A tyrosine on a β-strand marks this site on a bacterial methylated-DNA--[protein]-cysteine S-methyltransferase, a DNA repair enzyme, with helices and a loop close by. Every structure and binding outcome here comes from computation, not experiment.

Target: MKTNYFIYSVQGLYLALELQGQQLSYAALAQTPEAAQHLLAEHLACSPTAVRERLTTEPDPNLLALLKRWQQQQLTAADFIWQGSAFQQQVWQALLSIPPGETRSYQELAVQLQRPRAYRAVANACGANSIAWLVPCHRVVRSDGSLSGYRWGIALKQQLLAKEAAARAK

Starting 70-residue minibinder: QYPMSGKELIDEILERLEKLPEGASEEYLFNYALRLASLKVGDINPFPVAIAFKAMDKLKARRKARRENQ

That tyrosine is the target's Y8, which initially meets binder P46. The binder's first helix lies along the target loop at T57 and E58, while its third helix reaches target I7, Y14, P33 and R52.

If we swap in M4F and P48R, does the binder hold the target any differently?

Prediction: yes, it holds on better. In a binder loop, F4 rests against target P59, where methionine made no lasting contact. On the second strand, R48 adds a hydrogen bond to target S9 that proline's side chain cannot offer. Either could help, and both are carried forward.

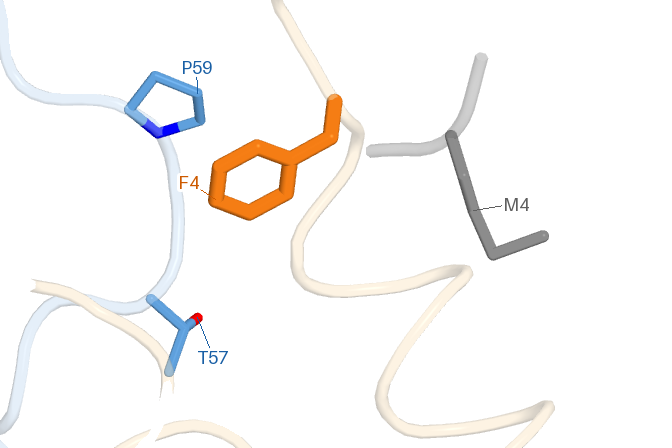
M4F near target T57 and P59, with the old binder overlaid on the new pose, the old side chain gray, the new orange and target residues blue. Throughout, dashed lines are the polar contacts of just the one model drawn; only those that persist from model to model count as bonds in the text.

Do K7Y and I44L favour or disfavour binding?

Prediction: they disfavour it. In the first helix, Y7 keeps the backbone hydrogen bond to target E58 and leans against that residue. On the second strand, leucine only grazes target Y8, as isoleucine did. The contacts leave the loss unexplained.

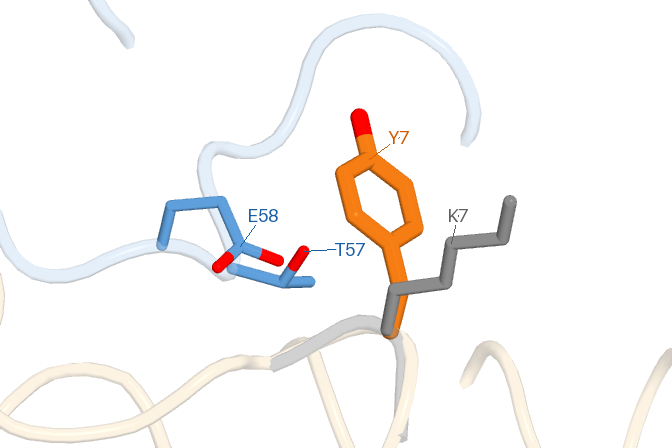
K7Y beside target T57 and E58.

Would swapping the running best for K7Y with I10V improve our hit?

Prediction: no, a setback. Y7 behaves as before, while the shorter V10, also in the first helix, no longer reaches target T57. Lost packing may contribute, although the tyrosine could share the blame.

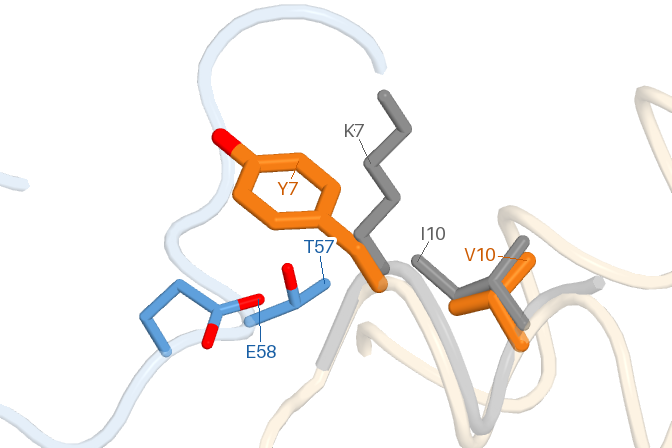
K7Y and I10V beside target T57 and E58.

How does I44L with V49A rank against the running best?

Prediction: the running best binds more strongly. L44 again skims target Y8. In the third helix, V49 touched target I7 and Y14, but alanine reaches only I7, plausibly leaving this hydrophobic patch underfilled.

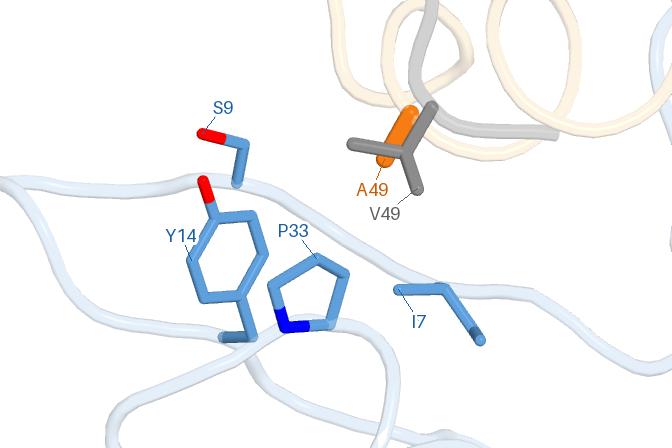
V49A among target I7, S9, Y14 and P33.

True or false: F4Q with I10R binds about as well as the running best?

Prediction: false, it binds far worse. Polar side chains replace the hydrophobic ones that met target P59 and T57. No reliable placement emerges, so the new contacts are unknown.

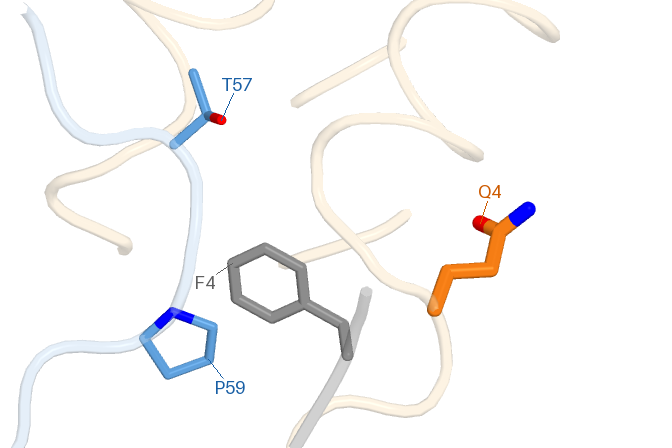
F4Q near target T57 and P59.

What is the likely effect of I10N and V49M?

Prediction: a large loss, with the binder's position uncertain. Asparagine may suit the contact with target T57 poorly, and methionine may be too long for the space by target I7 and Y14. The two effects cannot be separated.

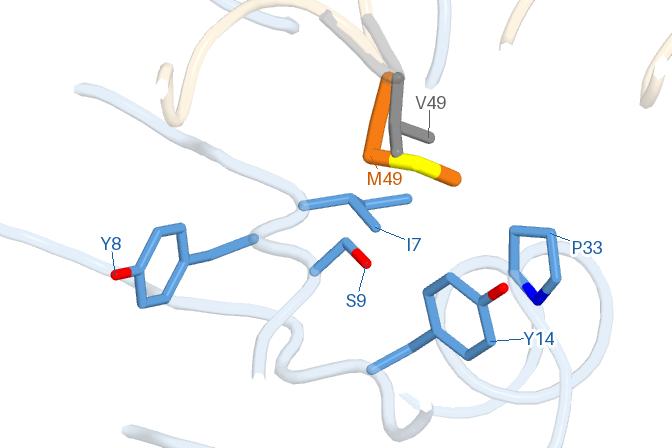
V49M among target I7, Y8, S9, Y14 and P33.

With I44V and P46G on the second strand, does the binder's grip change?

Prediction: yes, it loosens. P46 nestled against target Y8, L63, L64 and L67, whereas glycine merely brushes I7 and Y8. V44 also loses its faint touch on target Y8. Removing proline's ring probably costs both packing and rigidity.

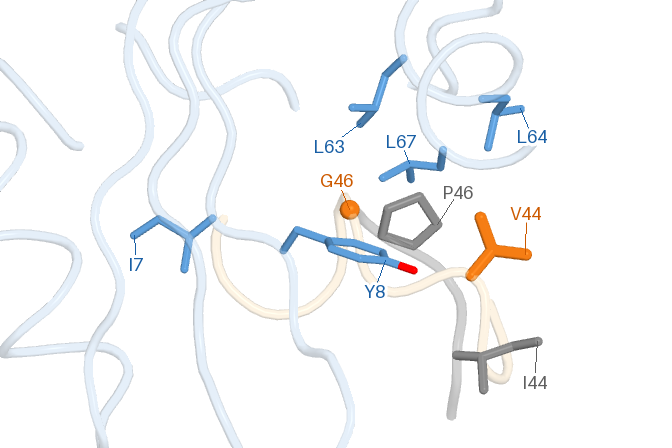
P46G and I44V near target I7, Y8, L63, L64 and L67.

Is binding favoured or disfavoured by I44M and I51R?

Prediction: disfavoured. M44 stays marginal to target Y8. In the third helix, R51 keeps isoleucine's contact with target T57 and adds a hydrogen bond to its backbone, but binder F4 leaves target P59 and binder K54 leaves T57. A new hydrogen bond need not repay lost packing.

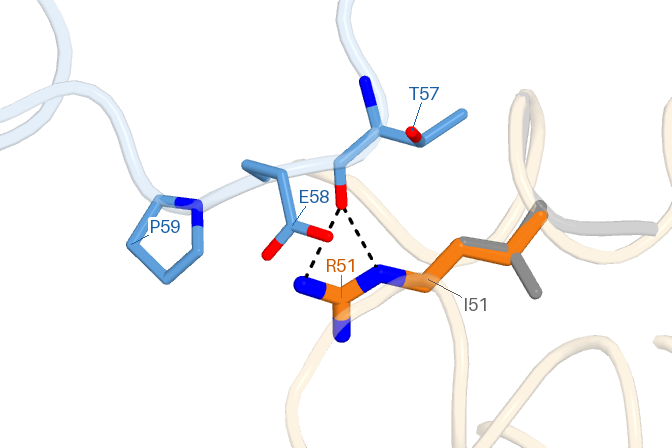
I51R beside target T57, E58 and P59.

Would K7Y with P46R be an improvement on the running best?

Prediction: no, a severe setback, with no dependable pose. Position 7 had bonded to target E58, and P46 sat among target leucines. Since K7Y did less harm in other pairings, a charge in that greasy spot is the likelier culprit.

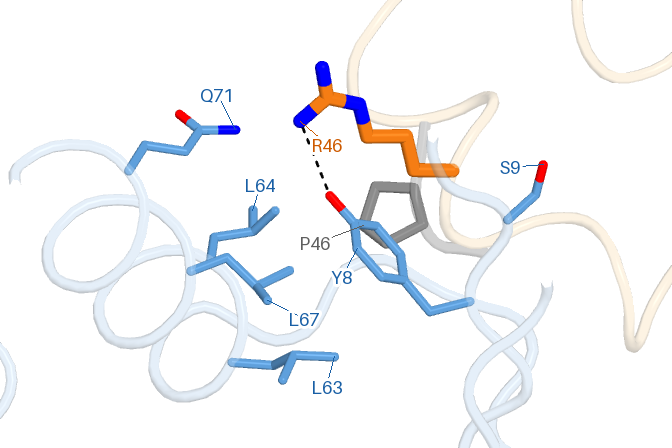
P46R near target Y8, L63, L64 and L67.

Which binds more strongly, F4H with K7E or the running best?

Prediction: the running best, by far. The variant finds no convincing fit. Histidine offers target P59 a more polar ring, and glutamate brings a negative charge near target E58, so weaker packing or repulsion could be responsible.

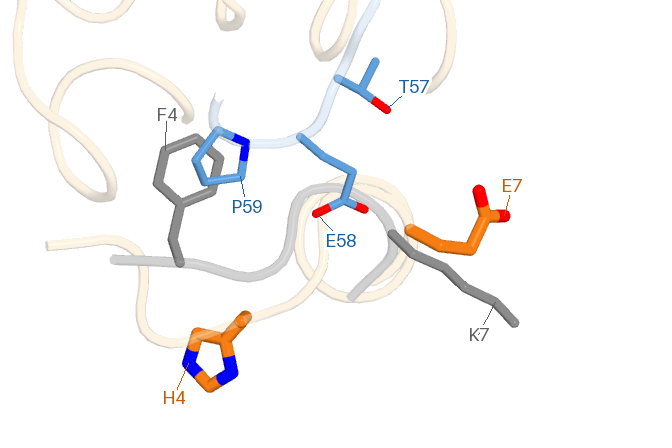
F4H and K7E by target T57, E58 and P59.

Is it true that P46Y with A50W binds about as well as the running best?

Prediction: false, it binds much worse, and its placement is unresolved. Large rings replace the compact P46, by target Y8, and A50, which meets target L55 from the third helix. Crowding is a reasonable guess.

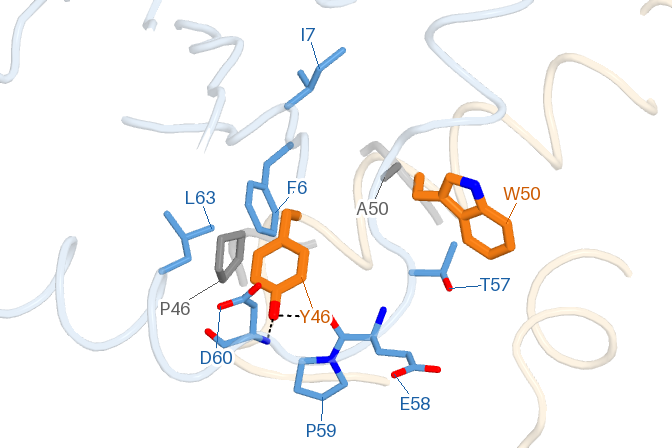
P46Y and A50W near target F6, I7, T57, P59 and L63.

What are K7H and F53Y likely to do?

Prediction: bring a gain in binding. H7 retains the backbone hydrogen bond to target E58 and adds further bonding to it. In the third helix, Y53 preserves phenylalanine's contacts with target P33 and R52, and hydrogen-bonds to Q37, presumably through its hydroxyl. Both add polar partners without giving up the old contacts, and both join the running best.

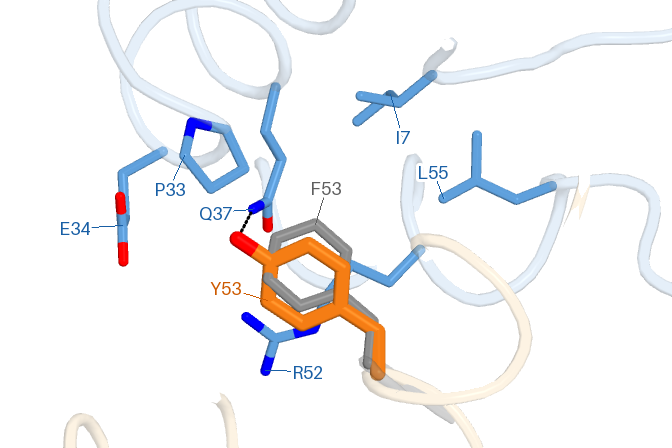
F53Y among target P33, Q37, R52 and L55.

If we introduce P46I and F47Y on the second strand, does the binder hold on differently?

Prediction: yes, far better, and in a shifted pose. I46 trades the target leucines for V10 while staying against Y8. F47 had faced target F6, P59, D60, L63 and L64, but Y47 lies against S9 and bonds to it backbone to backbone. Isoleucine suits strands and, unlike proline, has a backbone NH, which may encourage this pairing, though neither mutation is tested alone.

Binder L34, L39 and V41 now reach target Y14, L64 and L67 respectively, while binder F4 and H7 release target P59 and E58. This variant becomes the running best.

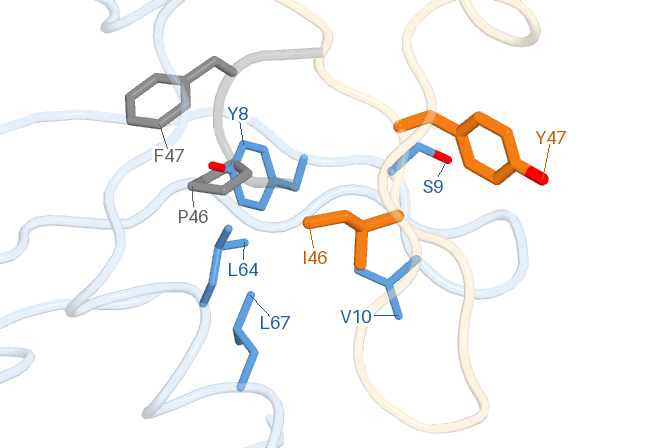
F47Y and P46I by target Y8, S9, V10, L64 and L67, with the old binder overlaid on the new pose.

Do V49I and I51V work for or against binding?

Prediction: strongly against. V51 still meets target T57. I49 keeps target I7 and Y14 but loses valine's contacts with Y8 and P33 and its backbone bond to I7. The pose shifts, detaching binder L34, L39 and V41. Even an extra methyl at position 49 may be too much.

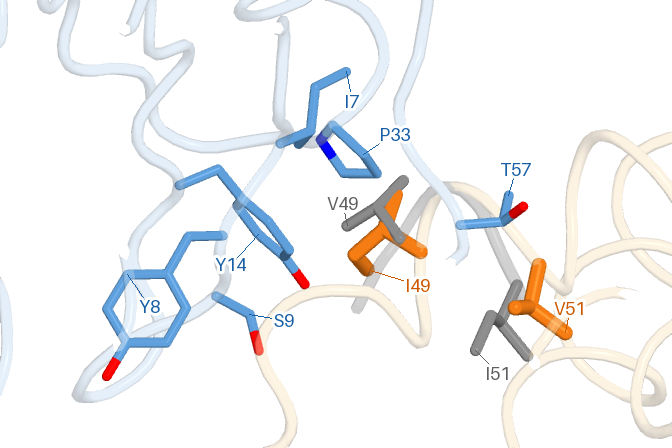
V49I and I51V near target I7, Y8, Y14, P33 and T57.

Would adopting G6S with V49A improve our hit?

Prediction: no, a major setback, with no trustworthy pose. In the first helix, G6 bonds through its backbone to target E58 and may lack room for a side chain. Alanine again removes bulk beside target Y14, echoing its earlier loss.

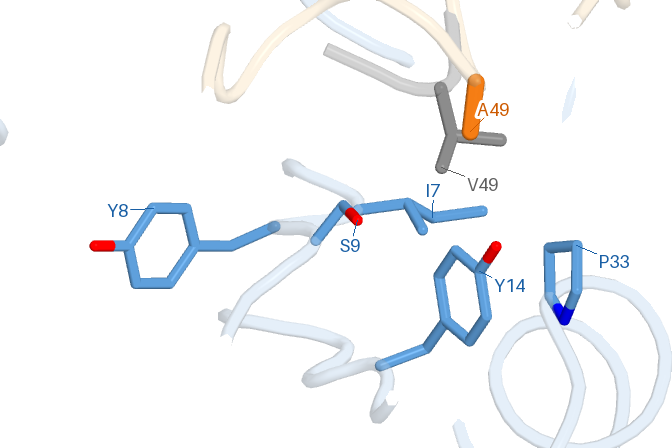
V49A near target I7, Y8, S9, Y14 and P33.

Where does F30N with L34A rank beside the running best?

Prediction: the running best is much stronger. On the second helix, F30 covered target P33 and L34 covered target Y14. Neither smaller replacement holds its contact, and binder V49 also loses P33, suggesting that these hydrophobic residues work as a cluster.

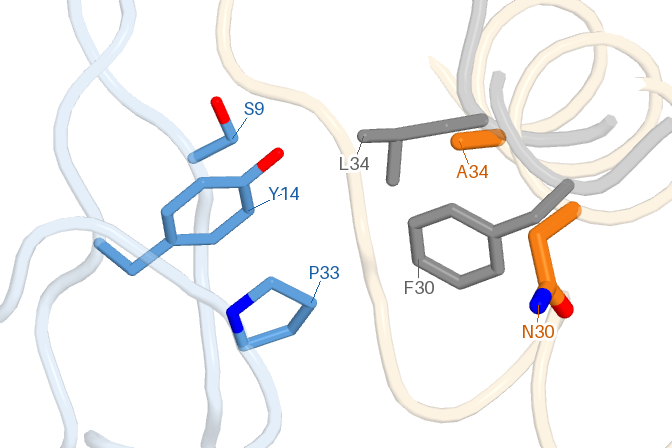
L34A and F30N near target S9, Y14 and P33.

True or false: R48Y with K54E and the running best bind about equally?

Prediction: true, about equally. Y48 keeps arginine's contact with target Y8 and adds P59, while E54, in the third helix, only skims the target T57 that lysine lay against. The positions may be tolerant, or the effects may cancel. The running best is unchanged.

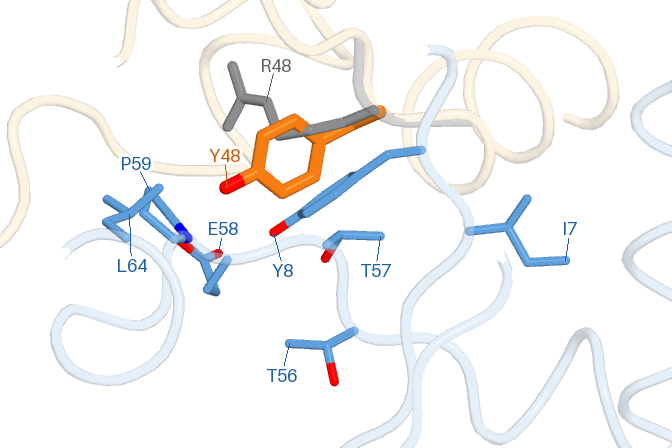
R48Y near target Y8, T57, P59 and L64.

What effect would you expect from L39E and I46V?

Prediction: a large loss. On the first strand, E39 gives up leucine's contact with target L64, a poor partner for a charge. V46 keeps target Y8 but exchanges V10 for L63. The pose shifts, and binder L34 and V41 lose their contacts. Binder F4 and H7 regain the target loop, apparently without compensating.

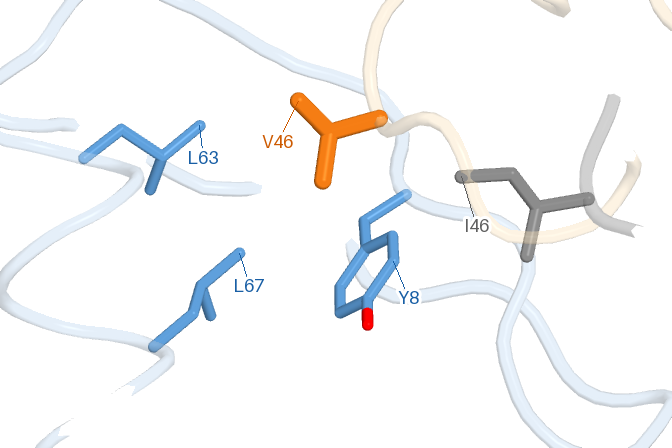
I46V near target Y8, L63 and L67, with the old binder overlaid on the new pose.

The best design overall carries M4F, K7H, P46I, F47Y, P48R and F53Y. It is predicted to bind far better than the start, with a confidently modelled interface.

Final sequence: QYPFSGHELIDEILERLEKLPEGASEEYLFNYALRLASLKVGDINIYRVAIAYKAMDKLKARRKARRENQ

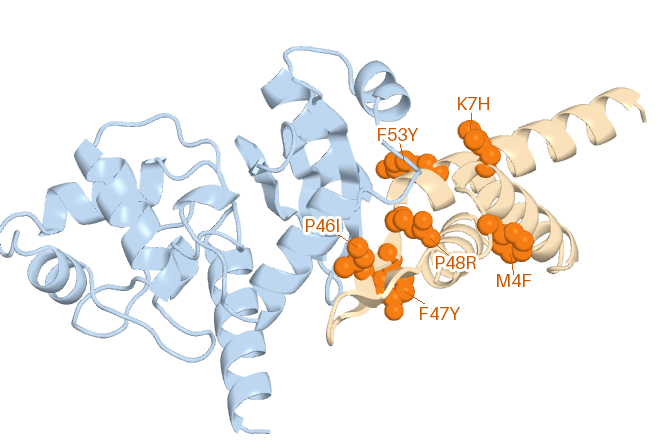
The final complex, with the target pale blue, the binder pale orange and side chains changed from the start as orange spheres.

Against this target, the predictions favour backbone pairing with the strand at I7 to S9, through binder V49 and Y47, with I46 against target Y8 and V10. Valine looks the right size at 49, since variants with smaller or larger residues all fell behind, albeit always alongside another mutation. Around this core, they favour hydrophobic side chains at binder 30, 34, 39 and 41, covering target P33, Y14, L64 and L67. Small G6 and A50 and hydrophobic I51 meet the target loop, while binder Y53 hydrogen-bonds to target Q37 and binder D57 forms a salt bridge with target R52.

The predictions argue against charges facing the target's leucines, glycine at binder 46, large rings at 46 and 50 together, shrinking the second helix's hydrophobic pair, and gaining a polar bond at the expense of packing.